A leucine ringed by charged side chains sits at the center of this site on a Streptomyces CATRA-Associated Small Protein domain-containing protein.

Target sequence: MDLGEAPGSGPVDDDEWSQLRATAVAVMSELKLRELSAQRWSSAAGVLGRLADATASADLAVMTAVIDDLRLLTVIRVKHVDKQPAPREVQERLDVLIASLNARGREPRAAAGPPGGG

Starting minibinder, 87 residues long: QEEEEEEEEELEQEFIELMRILLRKLRRASQAPNPEERLRLIKEVTDFLREFEEAFPPFPPGSPASSRRERLKQMVRDFIRRIAERQ

Predicted structure:
Amino acid sequence: MDLGEAPGSGPVDDDEWSQLRATAVAVMSELKLRELSAQRWSSAAGVLGRLADATASADLAVMTAVIDDLRLLTVIRVKHVDKQPAPREVQERLDVLIASLNARGREPRAAAGPPGGG
Amino acid sequence: QEEEEEEEEELEQEFIELMRILLRKLRRASQAPNPEERLRLIKEVTDFLREFEEAFPPFPPGSPASSRRERLKQMVRDFIRRIAERQ
């Protein structure tokens, strides 16, 4: 029995989406630890709204653009006069989005059944 | 000295990643149907490039990292010029 799997035989969008999802989680997790100006936090909040929309529609191009924008906004080496931690509302939004992306990696609909007996 | 080399590698990787992000943004700008949006994105990239040049420590002169950074910056500037000239 030679049932070797051919690489890349699965749907291309699923592989790329999975990588983008993991990247978005990593970037948002790092963002939770950053101090930015209030203006930068406001910009980040807008980008997070676009991230939520991209997640709901599984739009790879928009998700890529959103991740790029978050990374540019959070470069540590850029000096800011009024650096502060994320406002509570932004922290809560980050937590919700991270959880949403982790849940969508499995099954976004229907009550999650119990995992197999384990 | 190994610590210094590791730190320089991390800085170089960070710079490379940021330049790749800027190039990706420019590619999207070149495909934007609205010329006003396109120019706005080009200005954003230009401003980020300037900020990053100021934020990263000076390179040792003649180092391979210095040459690679200059080449990447030139690629970004060339792309900006090409997009602006297609107007």

The binder's first and second helices cover that leucine, target Leu72, and nearby Val75, while the first forms salt bridges with target Asp68, Asp69, Arg71 and Arg77. All structures here are computed, so every effect on binding is a prediction rather than a measurement. Each step makes substitutions in the parent sequence, the best binder so far.

## Step 1

Is the binder worse after Glu7→Tyr, Leu18→Ile and Ala55→Gly?

No, it is predicted to bind better. On the first helix, Leu18 meets target Val75, whereas isoleucine also reaches Leu72, which may improve the hydrophobic fit. Position 7 has no stable partner, and Gly55 keeps little of alanine's contact with target Arg77 and Val78. The three share the credit and enter the parent sequence.

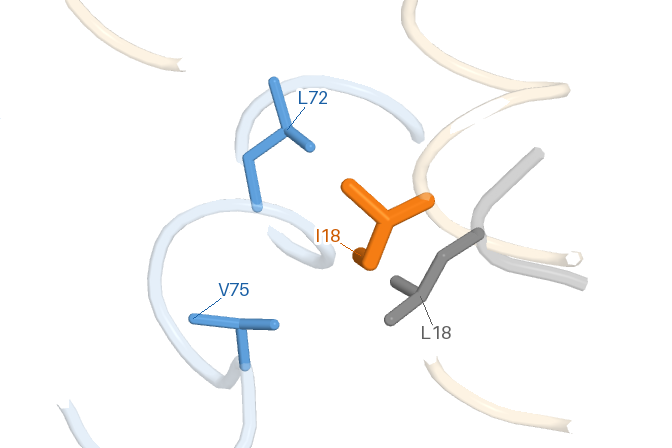
Leu18→Ile, with the old side chain gray, the new one orange, and target Leu72 and Val75 blue. Here and below, any dashes link polar atoms that lie close in one sampled model; the text goes by what most predictions agree on, which may be fewer bonds.

## Step 2

Are Glu14→Ala and Gly55→Pro gain-of-affinity substitutions?

No, together they sharply reduce predicted affinity. Both positions lose faint contacts, the binder shifts, and its Lys25 leaves target Leu72. Proline may distort the end of the second helix.

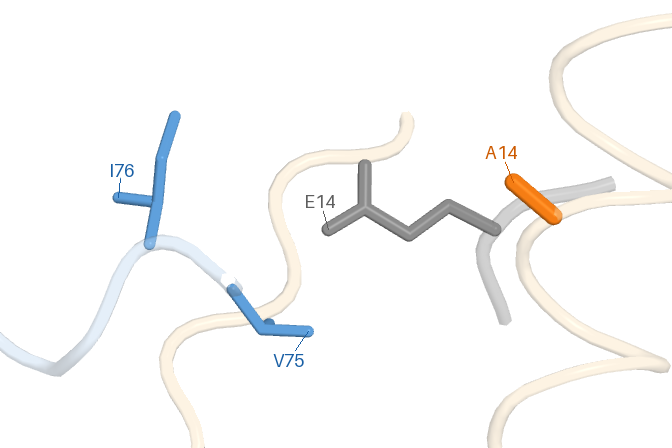
Glu14→Ala beside target Val75 and Ile76.

## Step 3

How do Leu11→Ala, Glu14→Arg and Phe48→Ala change affinity?

They probably lower it greatly, as modeled. Position 11 has no stable contact in parent or variant, but Arg14 brings positive charge near target Arg34 and Arg77. On the second helix, alanine hardly replaces the ring covering target Leu72 and Val75. Repulsion and lost packing could both contribute.

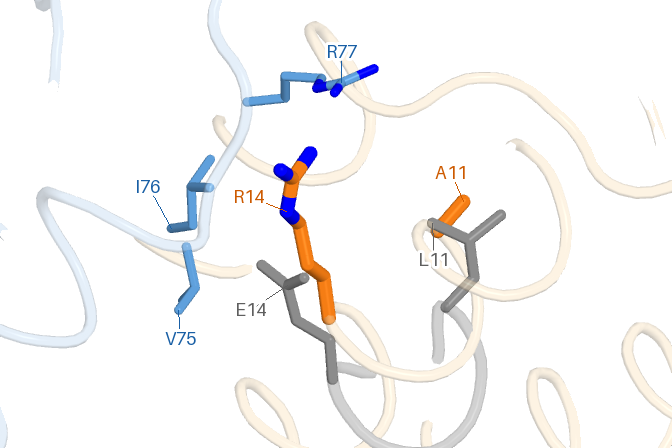
Glu14→Arg and Leu11→Ala with target Val75, Ile76 and Arg77.

## Step 4

Would you expect Phe15→Tyr and Thr46→Glu to loosen the binder's hold?

No, the predicted hold tightens. Neither position engages the target before or after, so direct contacts don't explain it. Binder Phe48 and Glu51 now rest against target Ile76, suggesting an indirect adjustment. Both substitutions join the parent sequence.

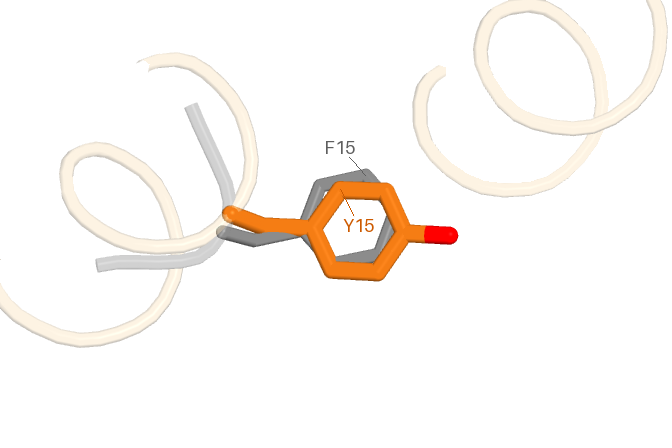
Phe15→Tyr, with no target residue near enough to draw.

## Step 5

Is it true that Leu22→Lys, Arg24→Leu and Glu51→Arg would leave binding unaffected?

No, predicted binding drops steeply, and the variant cannot be placed reliably. In the parent sequence, Leu22 touches target Leu72, while Arg24 and Glu51 pair with target Asp68 and Arg40. Charging a hydrophobic contact, removing one pairing charge and reversing another are all plausible causes.

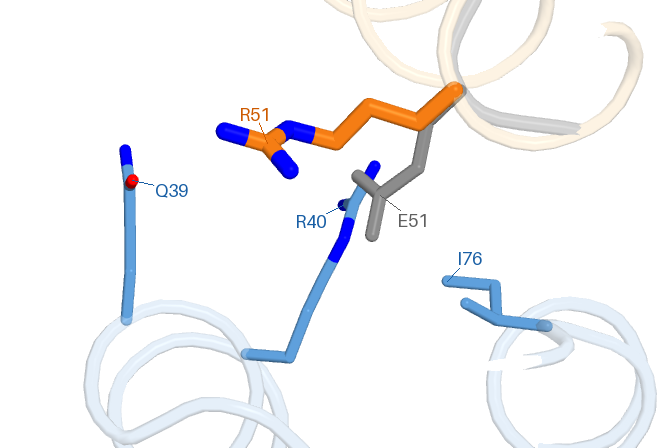
Glu51→Arg, overlaid on the parent's pose, near target Gln39, Arg40 and Ile76.

## Step 6

Do Ile18→Phe, Lys25→Gly and Phe52→Leu make a worse binder than the parent sequence?

Yes, it is predicted to bind far worse, with no dependable placement. Phenylalanine may crowd target Leu72 and Val75, while Leu52 offers Val75 less surface. Glycine gives up the salt bridge to target Asp69 and could weaken the first helix.

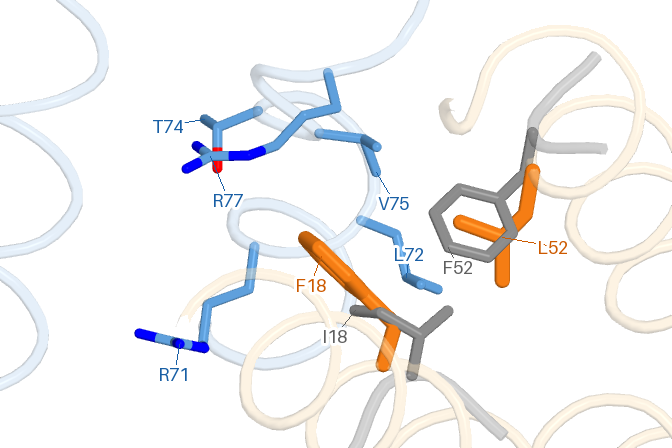
Ile18→Phe and Phe52→Leu with target Arg71, Leu72, Val75 and Arg77.

## Step 7

Do Ile21→Val, Gly55→Ala and Phe56→Tyr bring a gain of affinity?

No, computed affinity falls a long way. The shorter Val21 keeps target Asp68 and Leu72 but loses Arg71, which also parts from binder Glu17. Ala55 gains target Val78, but in the following loop Tyr56 loses phenylalanine's contact with target Arg77. The losses appear to dominate.

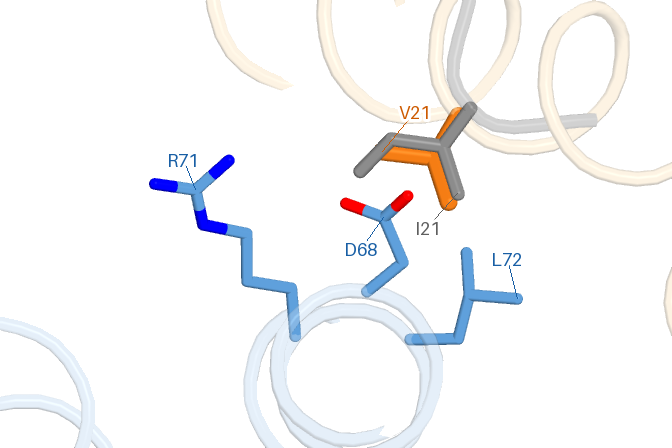
Ile21→Val among target Asp68, Arg71 and Leu72.

## Step 8

What do Glu51→Met and Met75→Glu do to affinity?

They are predicted to lower it greatly. Glu51 pairs with target Arg40 and leans on Ile76, whereas neutral methionine only grazes them. Binder position 75, on the third helix, stays off the interface, though a charge there might disturb the fold.

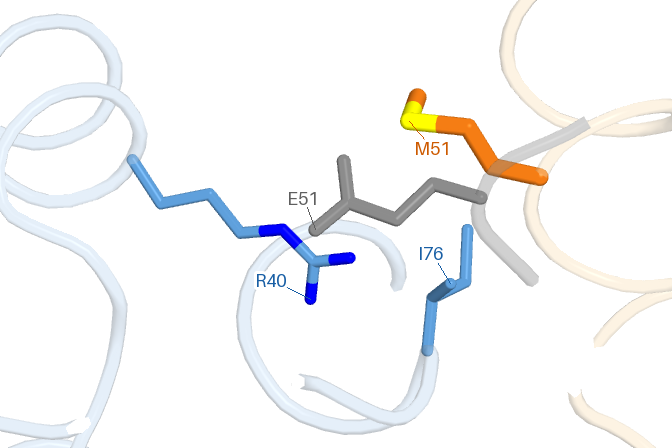
Glu51→Met beside target Arg40 and Ile76.

## Step 9

Would you expect Glu17→Asp, Asp47→Glu and Phe48→Asp to loosen the hold?

Yes, the modeled hold loosens severely. Asp17 loses the salt bridge to target Arg71, and Glu47 a faint contact with target Arg40. Asp48 leaves target Ile76 and sets a carboxylate against Leu72, probably a poor replacement for a hydrophobic ring.

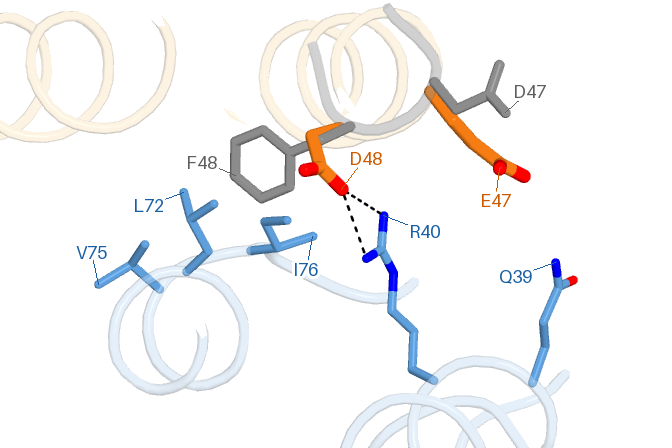
Phe48→Asp and Asp47→Glu with target Arg40, Leu72, Val75 and Ile76.

## Step 10

Is binding unaffected by Ile18→Glu, Lys25→Val and Phe52→Tyr?

No, predicted binding plunges, and no trustworthy arrangement emerges. Positions 18 and 52 face hydrophobic target Val75 in the parent sequence, so burying a charge or hydroxyl there may be costly. Valine also cannot replace lysine's pairing with target Asp69.

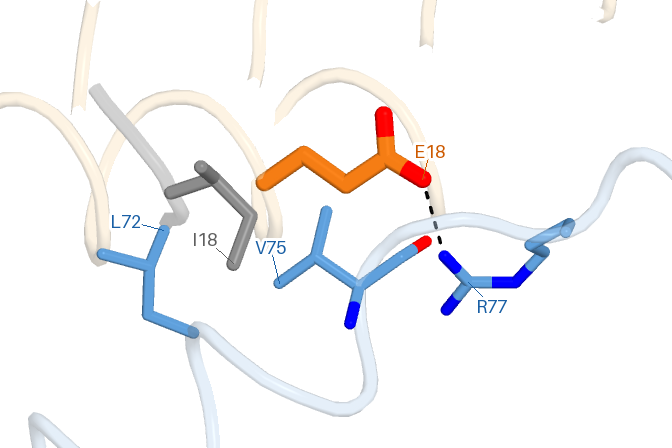
Ile18→Glu with target Leu72, Val75 and Arg77.

## Step 11

Is the binder worse after Glu17→Ser, Ile18→Val and Glu54→Gln?

No, it is predicted to bind about the same. Ser17 drops the salt bridge to target Arg71, Gln54 loses a backbone hydrogen bond with target Lys79, and Val18 keeps target Val75 but not Leu72. Those lost contacts seem dispensable here. The parent sequence stays as it is.

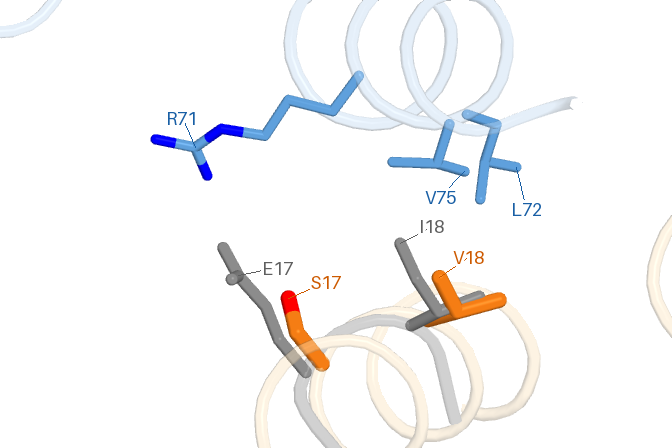
Ile18→Val and Glu17→Ser with target Arg71, Leu72 and Val75.

## Step 12

Are Ile21→Leu and Phe79→Arg gain-of-affinity substitutions?

No, the pair reduces predicted affinity. Leu21 retains target Asp68, Arg71 and Leu72, but binder Ile18 and Lys25 slip off Leu72. Binder position 79, on the third helix, remains outside the interface. Either leucine's different branching or a disturbed fold could be responsible.

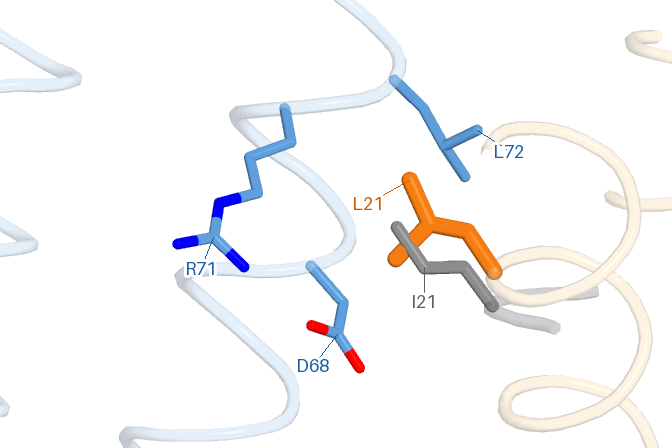
Ile21→Leu among target Asp68, Arg71 and Leu72.

## Step 13

How do Leu22→Tyr, Arg24→Leu and Phe52→Tyr change affinity?

They probably lower it sharply, by prediction. Tyr22 still meets target Leu72, but Leu24 forfeits the salt bridge to target Asp68, and Tyr52 trades target Val75 for Ile76. The binder shifts, perhaps to fit the added bulk, and its Phe48 leaves target Leu72.

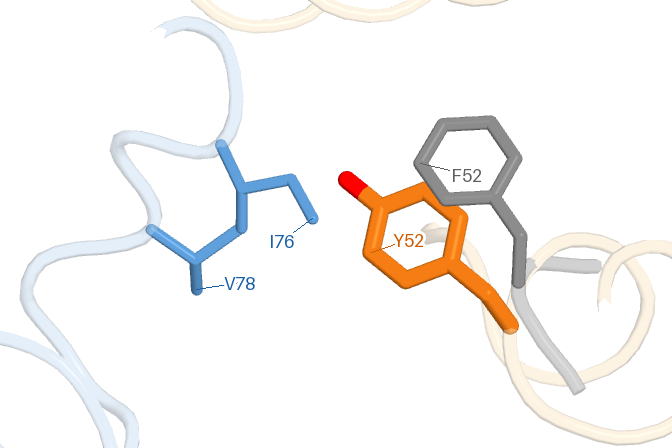
Phe52→Tyr near target Ile76 and Val78, with the old binder overlaid on the new pose.

## Step 14

Would you expect Glu51→Met and Arg69→Tyr to loosen the hold?

Yes, the computed hold is much looser. Met51 touches target Ile76 but cannot form the salt bridge to Arg40, and binder position 69 has no stable target partner either way. Methionine fares similarly in step 8 with a different companion, which points toward position 51 without isolating it.

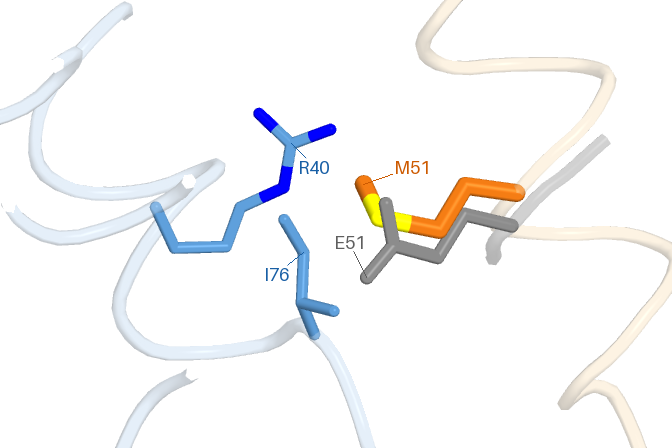
Glu51→Met with target Arg40 and Ile76.

## Step 15

Is it true that Glu14→Tyr, Phe48→His and Glu51→Tyr would leave binding unaffected?

Yes, predicted binding is essentially unaffected. Salt bridges from positions 14 and 51 to target Arg77 and Arg40 disappear, but new contacts may compensate. Tyr14 hydrogen-bonds to the backbone of target Ile76, while Tyr51 lies against target Arg40, Val75 and Arg77. His48 keeps a ring on target Leu72. None is carried forward.

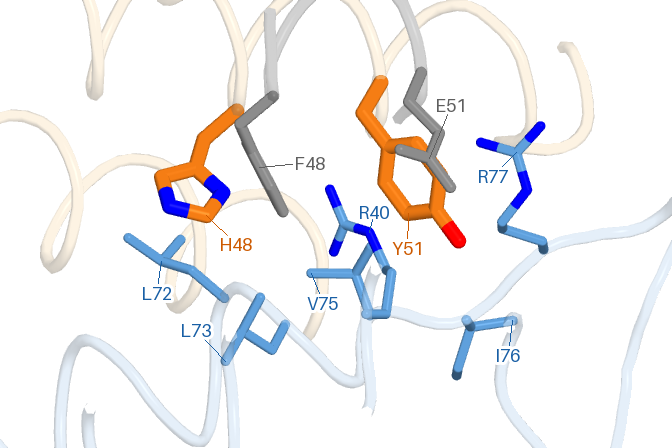
Glu51→Tyr and Phe48→His with target Arg40, Leu72, Val75 and Arg77.

## Step 16

Is the binder worse after Ile18→Leu and Glu51→Tyr?

Yes, it is predicted to bind worse. Leu18 keeps target Leu72 and Val75, while Tyr51 exchanges its position's salt bridge for packing against target Arg40, Val78 and His80. Binder positions 48 and 51 both lose target Ile76. Tyrosine's fit seems to depend on its companions.

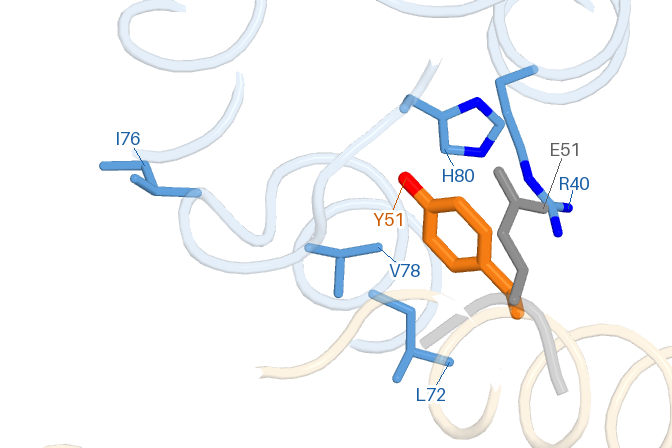
Glu51→Tyr with target Arg40, Ile76, Val78 and His80.

## Step 17

Do Leu22→Val, Lys25→Arg and Glu51→Tyr bring a gain of affinity?

No, they greatly reduce modeled affinity. Arg25 preserves lysine's contacts with target Asp69 and Leu72, but Val22 falls short of Leu72, and Tyr51 only brushes target Arg40 and Val78. Lost packing and the missing Arg40 salt bridge are the likelier causes.

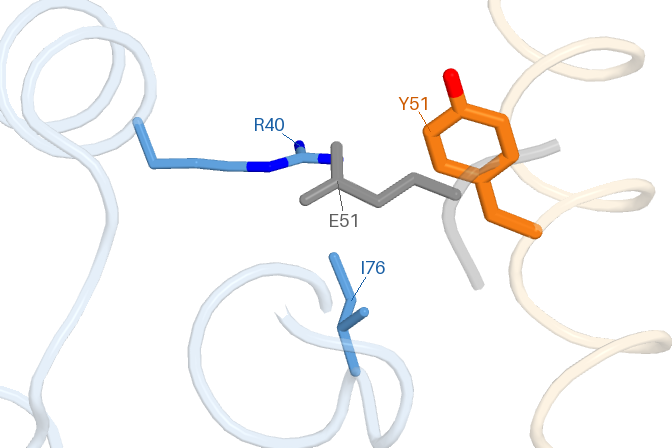
Glu51→Tyr beside target Arg40 and Ile76.

## The best design

The step 4 design is best overall and is predicted to bind far better than the start. It carries Glu7→Tyr, Phe15→Tyr, Leu18→Ile, Thr46→Glu and Ala55→Gly.

Final sequence: QEEEEEYEEELEQEYIEIMRILLRKLRRASQAPNPEERLRLIKEVEDFLREFEEGFPPFPPGSPASSRRERLKQMVRDFIRRIAERQ

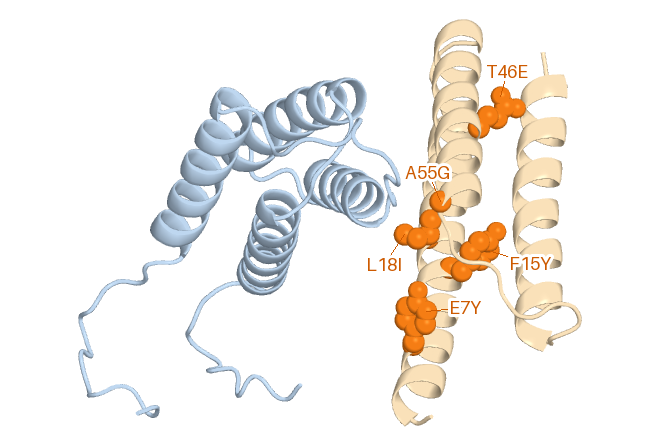
The final complex, with the target pale blue, the binder pale orange and the substituted side chains as orange spheres.

## What does this target want from a binder?

The predictions favor close hydrophobic cover for target Leu72, Val75 and Ile76, supplied by binder Ile18, Ile21, Leu22, Phe48 and Phe52, with Phe56 against target Arg77. Valine at 18 and histidine at 48 are tolerated in the combinations tried.

Around that patch they favor complementary charges: binder Arg24, Lys25 and Arg28 facing target Asp68 and Asp69, and binder Glu14 and Glu51 facing target Arg77 and Arg40. Binder Glu17's salt bridge appears optional, while tyrosine at 51 breaks even only alongside Tyr14 and His48.

Designs fare worse with charges in the hydrophobic patch, bulky rings at 18 or 22, proline at 55, or like charges facing each other. Because the substitutions come in groups, each single-position preference remains an inference.